Student: The target is a nuclear transport factor 2 family protein from Gammaproteobacteria.

Target sequence: MKPVRIIMIAALLAAAATSAADPGKTSPSRSEKAELTALVEAWIDAEVVDDREALEQILDEAFVSTFASGKTLDRTAYIDFIISQDIPPFTVTNDFMALHGDTAVVIDVSESGKTKFTWIAKRVHGQWKVLAQTFTSVQTP

Starting minibinder: QRPFTRVKMTPKRLKKFKKLKKKFKNGSGDERFLYRFLSILLNYYAVSDDDDDVDVDDVFEFFAARANVSDSQLPKIEELLRQ

Predicted structure:
Amino acid sequence: MKPVRIIMIAALLAAAATSAADPGKTSPSRSEKAELTALVEAWIDAEVVDDREALEQILDEAFVSTFASGKTLDRTAYIDFIISQDIPPFTVTNDFMALHGDTAVVIDVSESGKTKFTWIAKRVHGQWKVLAQTFTSVQTP
Amino acid sequence: QRPFTRVKMTPKRLKKFKKLKKKFKNGSGDERFLYRFLSILLNYYAVSDDDDDVDVDDVFEFFAARANVSDSQLPKIEELLRQ
């Protein structure tokens, strides 16, 4: 009676793959856009006020942040980096947002327009957590 | 191809950057901008493993994501790093 569990796992993976193939079906709903916007606003606030507990709830335990050199900080190192500095209040502008099932890909732009950051989130039991972040410099012609 | 700018964090340079950060702490305009940049640079150095060098591009990209940065401010960073 072991094959039933294997079939259920394969079906979930197949459903996720088919969702990614349709750009019109990757557009977030209004509520999903609001949830992801609230997540990044909570993330920014936690960075500004040095809230370690909030950062640990927002960032998944497997979180990584990758920098221009290819250097990667894990969740602990990233939070230690954030907490050790005085970050002034800031905002970002959304440039891109797509959902593929319970996975979100978001690109935000800094106030200066000089940096985009891409972040990836997963929804587990109705809660969004951030899996990864990377920075990219914007080069203006 | 953009070259990485690496700054070797010798004890002398580390002391100099901490002194400049303290000097700029209560400044405005360019001094406030440099204070924030130095704070991020020193914190990034502190959490980085076993590397005496700091990649300025890593620091700048993070800083630019958190601050309003104008094209006229980039030479100020370059001047700072030469000290």
């Amino acid at each position: 009676m072991k094959p039933v569990r294997i079939i259920m796992i394969a079906a979930l993976l197949a459903a996720a793959a088919t969702s990614a193939a349709d750009p019109g079906k990757t557009s977030p709903s209004r509520s999903e856009k609001a949830e992801l916007t609230a997540l990044v606003e909570a993330w920014i606030d936690a960075e500004v006020v040095d809230d370690r507990e909030a950062l640990e709830q927002i960032l998944d335990e497997a979180f990584v942040s990758t920098f221009a050199s290819g250097k990667t900080l894990d969740r602990t190192a990233y939070i230690d980096f954030i907490i050790s500095q005085d970050i002034p209040p800031f905002t970002v502008t959304n440039d891109f947002m797509a959902l593929h099932g319970d996975t979100a890909v978001v690109i935000d732009v800094s106030e200066s327009g000089k940096t985009k950051f891409t972040w990836i989130a997963k929804r587990v039991h109705g809660q969004w957590k951030v899996l990864a972040q990377t920075f990219t410099s914007v080069q203006t012609p | 191809q953009r070259p990485f700018t690496r700054v070797k964090m010798t004890p002398k340079r580390l002391k100099k950057f901490k002194k400049l950060k303290k000097k700029f702490k209560n400044g405005s305009g360019d001094e406030r901008f440099l204070y924030r940049f130095l704070s991020i640079l020193l914190n990034y150095y502190a959490v980085s493993d076993d590397d005496d060098d700091v990649d300025v591009d890593d620091v700048f990209e993070f800083f630019a994501a958190r601050a309003n940065v104008s094209d006229s401010q980039l030479p100020k960073i370059e001047e700072l790093l030469r000290q």

Tutor: Every structure and every shift in binding here is a computed prediction, unconfirmed by measurement.

Student: In the first round, does Y to M at binder position 44 compromise recognition of the target?

Tutor: Yes, predicted recognition suffers. Y44, in the binder's second helix, lies against target F67, K71, L73 and F81. Methionine keeps only the two phenylalanines, suggesting that a broad ring covers this patch better. The starting design remains the running best.

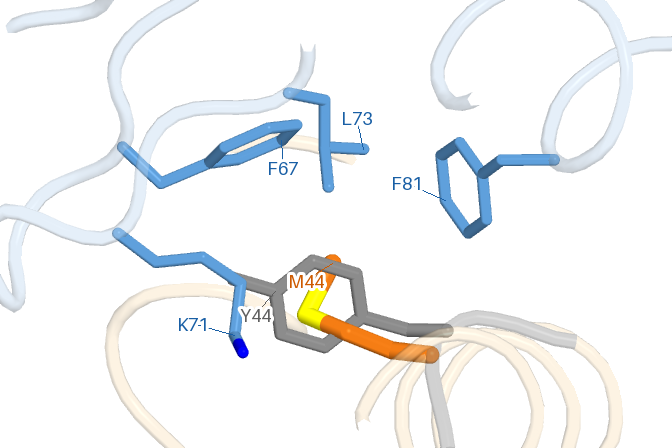
Y to M at position 44, with the old side chain gray, the new one orange, and target F67, K71, L73 and F81 blue. In every panel, a dashed line is a polar contact in that particular model; the text goes by what most predictions agree on, which may be fewer bonds.

Student: With D to W at position 58 and F to L at position 60, is binding stronger or weaker?

Tutor: Far weaker, as predicted, with no reliable placement. In the third helix, binder D58 hydrogen-bonds to target S69 and the backbone of A68 and S69, while binder F60 makes no lasting target contact. Bulky tryptophan may disrupt that polar fit, though the changes aren't separated.

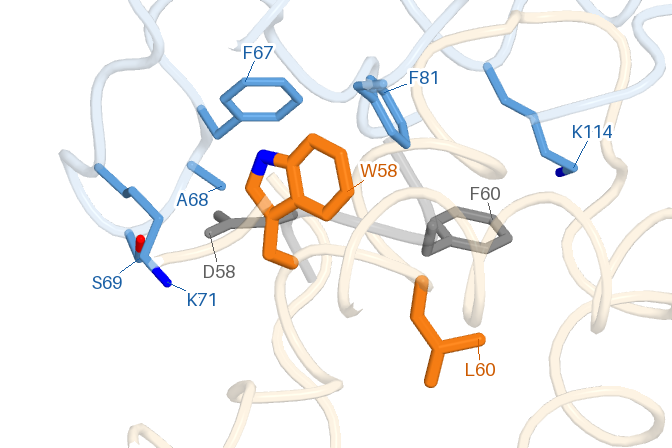
D to W at position 58 and F to L at position 60, overlaid on the earlier pose with target F67, A68 and S69.

Student: Imagine V to A at position 47 with A to P at position 64. How would affinity compare?

Tutor: Predicted affinity is much lower, and the complex becomes uncertain. Binder V47 rests on target L73, D80 and F81, while binder A64 only grazes the target. Alanine offers less nonpolar surface and proline may distort the third helix, so either could contribute.

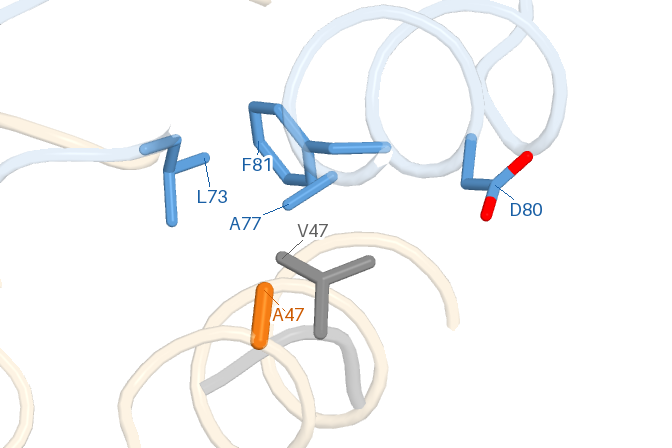
V to A at position 47, with target L73, A77, D80 and F81.

Student: Tell me what N to L at position 43 does to affinity.

Tutor: It sharply lowers predicted affinity, leaving no trustworthy arrangement. Binder N43, in the second helix, touches target F81 and Q85 and hydrogen-bonds to S84. Leucine is similar in size, but its side chain cannot hydrogen-bond, which probably matters here.

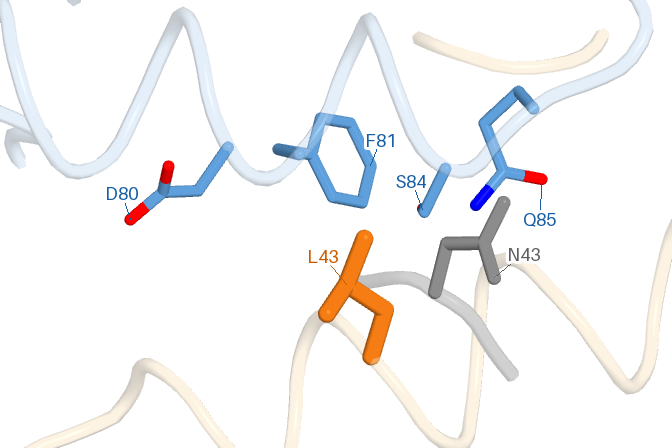
N to L at position 43, with target F81, S84 and Q85.

Student: Do R to K at position 13 and A to Y at position 64 compromise recognition?

Tutor: No, predicted recognition improves, and both enter the running best. Position 13, in the first helix, has no persistent target contact either way. Binder Y64 leans on target K114 and makes a backbone hydrogen bond to S112, while binder E61 gains contacts with target A68 and F135. Tyrosine's reach is a plausible cause, but it isn't tested alone.

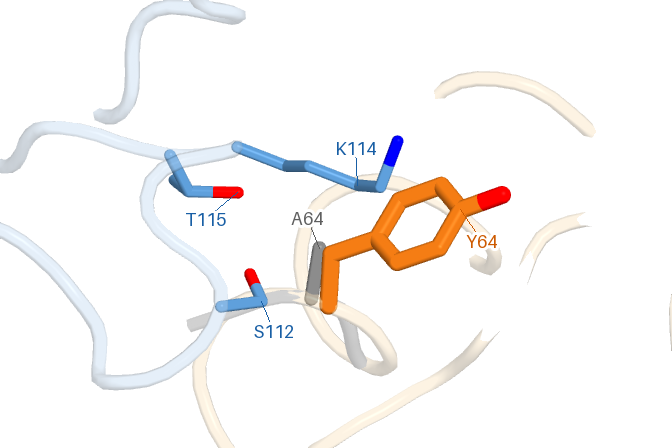
A to Y at position 64, with target S112, K114 and T115.

Student: Pick the word for binding after V to A at position 47 and Y to Q at position 64: stronger or weaker?

Tutor: Weaker, in the prediction. Binder A47 keeps target F81 but loses L73 and D80. Binder Q64 still meets target K114, without the bond to S112. Either loss could matter, and a new salt bridge from binder D51 to target K71 apparently doesn't compensate.

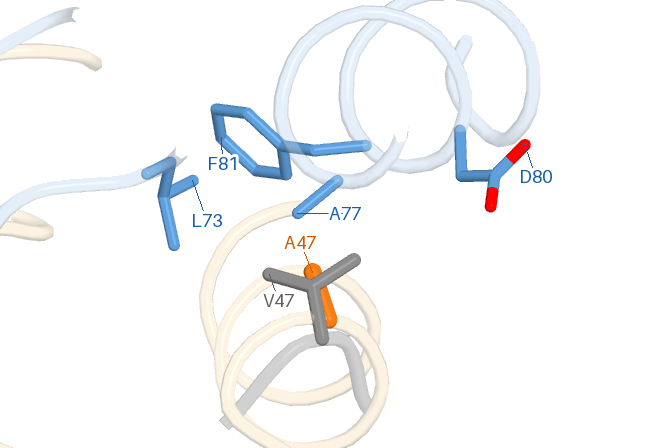
V to A at position 47, beside target L73, D80 and F81.

Student: Suppose the only changes are S to T at position 48 and F to N at position 62. How does affinity compare?

Tutor: Predicted affinity is higher, so both are kept. Binder T48, in a loop, touches target K71 without serine's hydrogen bond. Binder N62, in the third helix, retains target F67, F81 and F135 but loses I82 and I87. Those losses don't explain a gain. Elsewhere, binder N43 lets go of target S84, while binder Y35 and R36 engage target D86, the arginine through a salt bridge and hydrogen bond. That rearrangement may be the benefit.

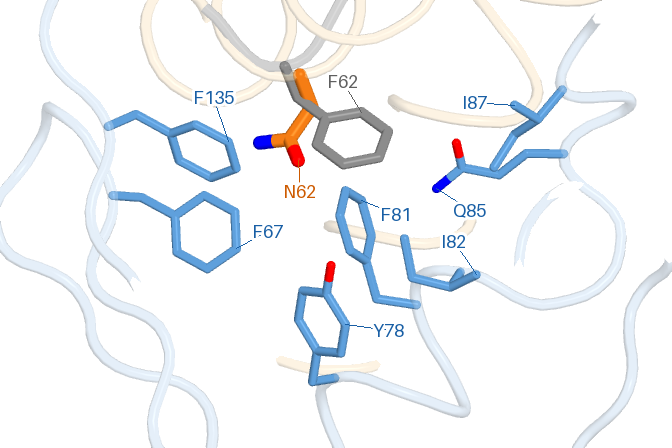
F to N at position 62, with target F67, F81, I82, I87 and F135.

Student: What does R to F at position 36 do to affinity?

Tutor: It lowers predicted affinity greatly, and the binder has no settled position. Binder R36, in the second helix, pairs with target D86, hydrogen-bonds to its backbone and touches P88. Phenylalanine supplies neither the charge nor the hydrogen bond, a likely explanation.

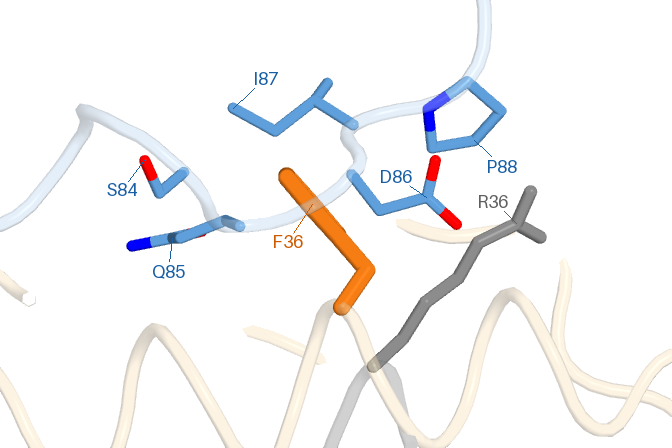
R to F at position 36, overlaid on the earlier pose with target D86 and P88.

Student: Do R to K at position 36 and E to I at position 61 compromise recognition?

Tutor: Yes, severely, as modelled. Binder K36 keeps both polar links to target D86 but loses P88. In the third helix, binder I61 gives up the hydrogen bond to target A68 and lies against T115, F135, T136 and S137. Binder R32 also loses its salt bridge to target D86. Keeping the positive charge is evidently insufficient in this pairing.

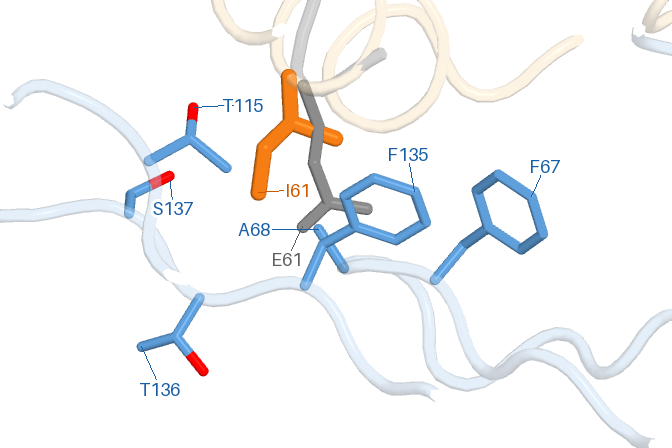
E to I at position 61, with target A68, T115, F135, T136 and S137.

Student: Is binding stronger or weaker with Y to V at position 44 and D to N at position 55?

Tutor: Much weaker by prediction, with no dependable complex. Valine probably cannot span the tyrosine's patch. Binder D55, on a strand, touches target S69 and forms a salt bridge with K71, which neutral asparagine cannot reproduce. Either change could be responsible.

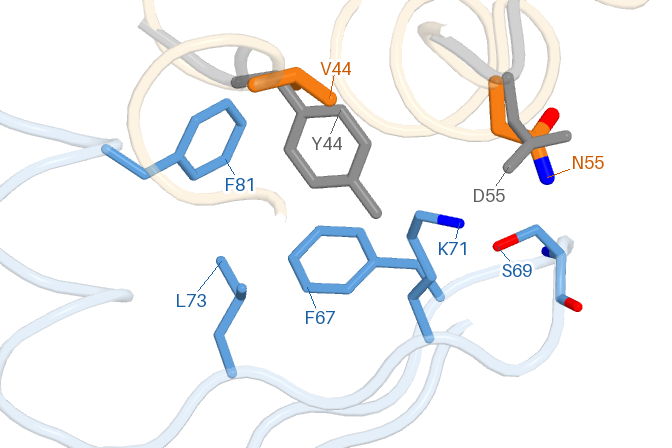
Y to V at position 44 and D to N at position 55, overlaid on the earlier pose with target F67, S69, K71 and F81.

Student: Imagine N to D at position 43 with D to Y at position 57. How would affinity compare?

Tutor: Expected affinity is far lower, and placement is uncertain. Binder N43 now hydrogen-bonds to the backbone of target F81 and I83. Aspartate cannot donate such bonds and may be repelled by carbonyl oxygens. Binder D57 only brushes target A68, but its replacement could also contribute.

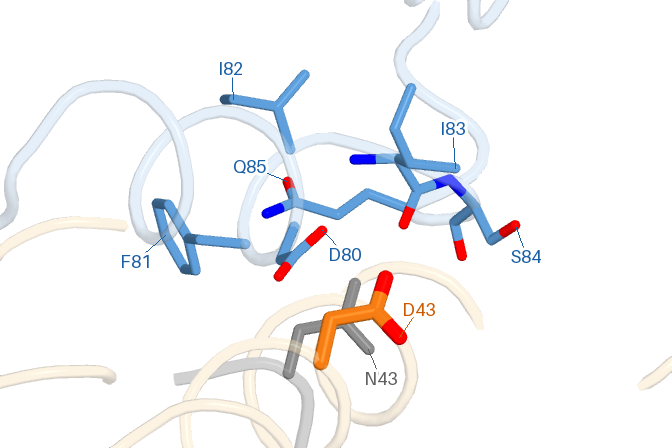
N to D at position 43, overlaid on the earlier pose with target D80, F81 and I83.

Student: Tell me what R to N at position 36 and D to R at position 55 do to affinity.

Tutor: Computed affinity falls steeply, without a credible bound arrangement. Asparagine removes a positive partner for target D86, while arginine puts a like charge near target K71. Both plausibly spoil the charge matching.

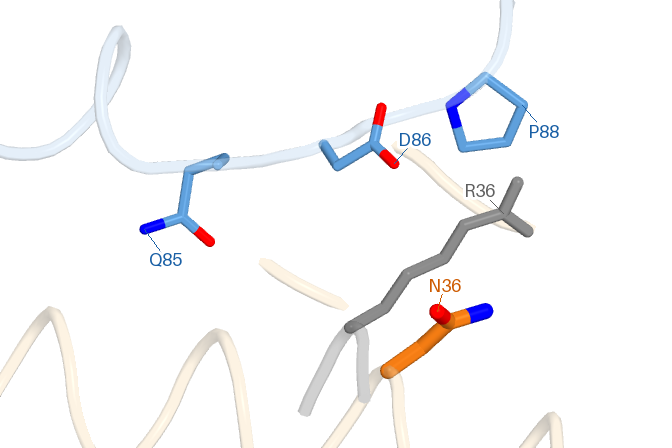
R to N at position 36, with target Q85, D86 and P88.

Student: Does Y to V at position 44 alone compromise recognition?

Tutor: Yes, predicted recognition is badly compromised, with no reliable fit even though binder D55 is retained. Short, branched valine probably cannot cover target F67, K71, L73 and F81, and it suits helices less well. Methionine's greater length may explain its milder loss earlier.

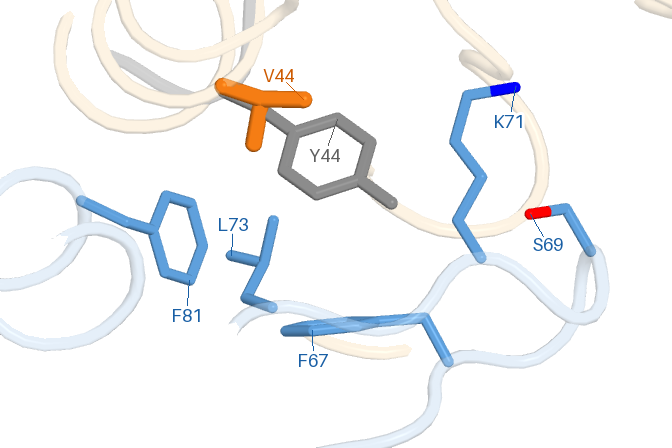
Y to V at position 44, overlaid on the earlier pose with target F67, K71, L73 and F81.

Student: Stronger or weaker binding for I to A at position 40?

Tutor: Stronger, as predicted, and this becomes the running best. Binder I40, in the second helix, presses on target F81 and Q85, which alanine hardly reaches. Binder Y64 and D71 also lose contact with target K114. The contacts don't explain the gain; perhaps alanine eases crowding or steadies the helix.

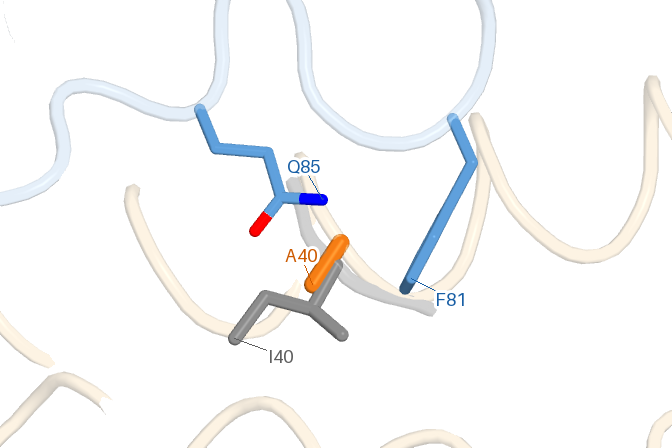
I to A at position 40, with target F81 and Q85.

Student: Imagine a version differing only by D to V at position 58. How would its affinity compare?

Tutor: It is predicted to be lower. Valine touches target F67, K71 and F81 but forfeits the hydrogen bonds to A68 and S69, and binder Y44 loses target F67 and L73. This target loop seems to prefer a polar partner.

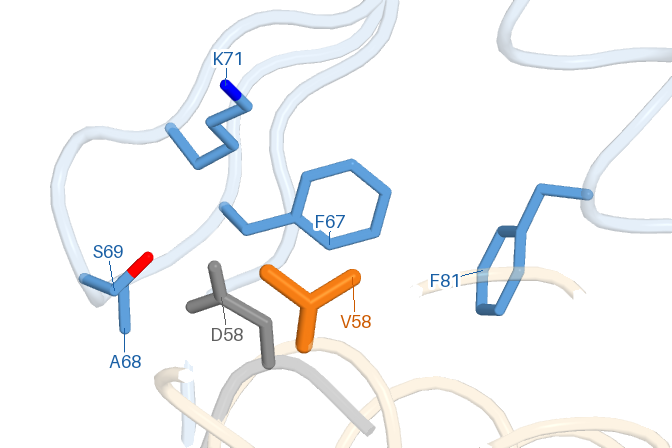
D to V at position 58, with target F67, A68, S69, K71 and F81.

Student: What do R to F at position 36 and V to A at position 47 do to affinity?

Tutor: They lower modelled affinity drastically, leaving the binder's position unresolved. The phenylalanine, unable to pair with target D86, is already known to fare poorly alone. Alanine may also reduce coverage of target L73, A77, D80 and F81.

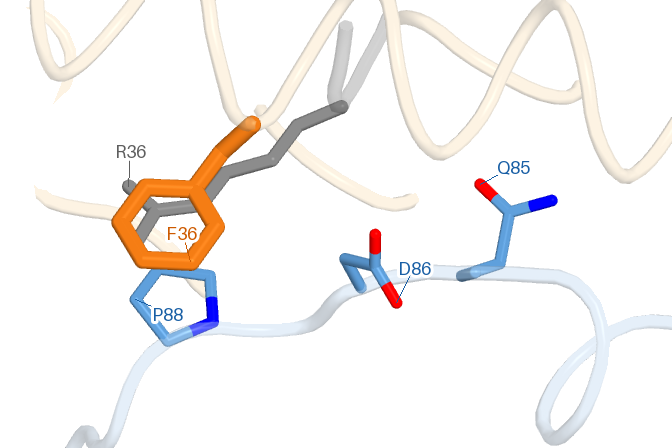
R to F at position 36, beside target Q85, D86 and P88.

Student: Do N to K at position 43 and E to V at position 61 compromise recognition?

Tutor: Yes, heavily, in the prediction. Binder K43 still touches target F81 but loses the bonds to the F81 and I83 backbone. Binder V61 keeps target F135 but loses F67 and A68. Binder R36 also loses its salt bridge, so the damage may reflect several missing polar links.

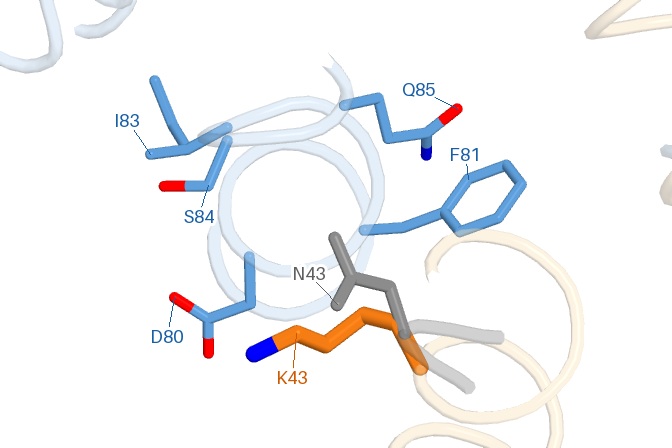
N to K at position 43, with target F81, I83 and S84.

Student: Is binding stronger or weaker with E to D at position 61 and N to F at position 62?

Tutor: Weaker, as computed. Binder F62 adds target I82 and F135 to the F81 contact. Binder D61 hydrogen-bonds to target S137 instead of A68, perhaps because it is shorter. The extra nonpolar contact brings no net benefit, though neither change is isolated.

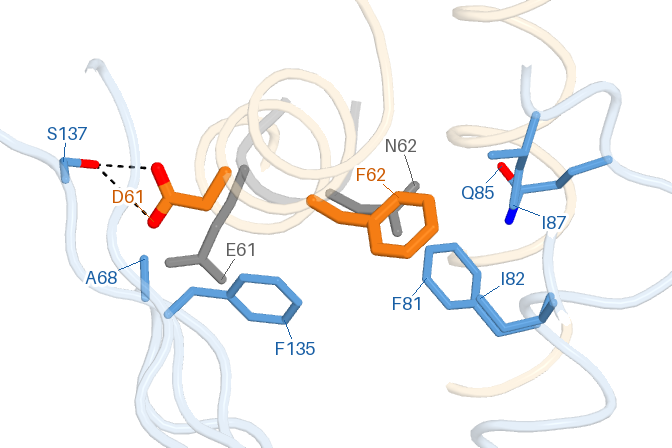
E to D at position 61 and N to F at position 62, with target A68, F81, I82, F135 and S137.

Student: Which design is best overall?

Tutor: The one carrying R to K at position 13, I to A at position 40, S to T at position 48, F to N at position 62 and A to Y at position 64. It is predicted to bind far better than the start, with a confidently modelled interface.

Its sequence: QRPFTRVKMTPKKLKKFKKLKKKFKNGSGDERFLYRFLSALLNYYAVTDDDDDVDVDDVFENFYARANVSDSQLPKIEELLRQ

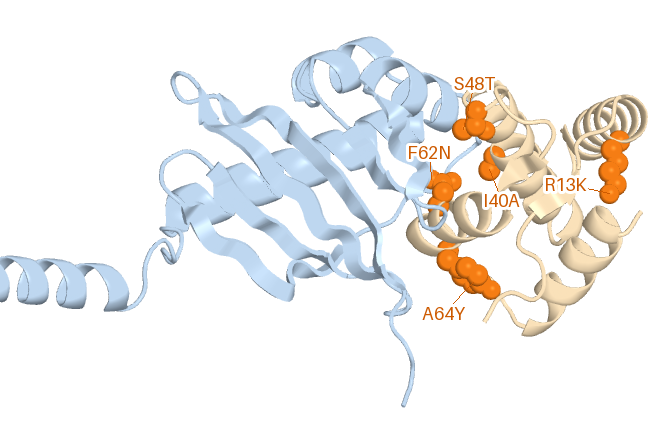
The final complex, with the target pale blue, the binder pale orange and the changed side chains as orange spheres.

Student: What does this target want from a binder?

Tutor: The predictions favor nonpolar coverage of target F67, L73 and F81, supplied by the binder's aromatic Y44 and probably V47. Around that, they favor hydrogen bonds to the target backbone from binder N43, D58 and E61, and matched charges: binder R36 with target D86, and probably binder D55 with target K71. Binder R66 also pairs with target E47, though it is never varied.

Small alanine is favored at binder position 40, while T48, N62 and Y64 are supported only in combinations. The predictions argue against shrinking position 44, removing the charge at 36, or trading the polar side chains at 43 and 58, and probably 61, for hydrophobic ones.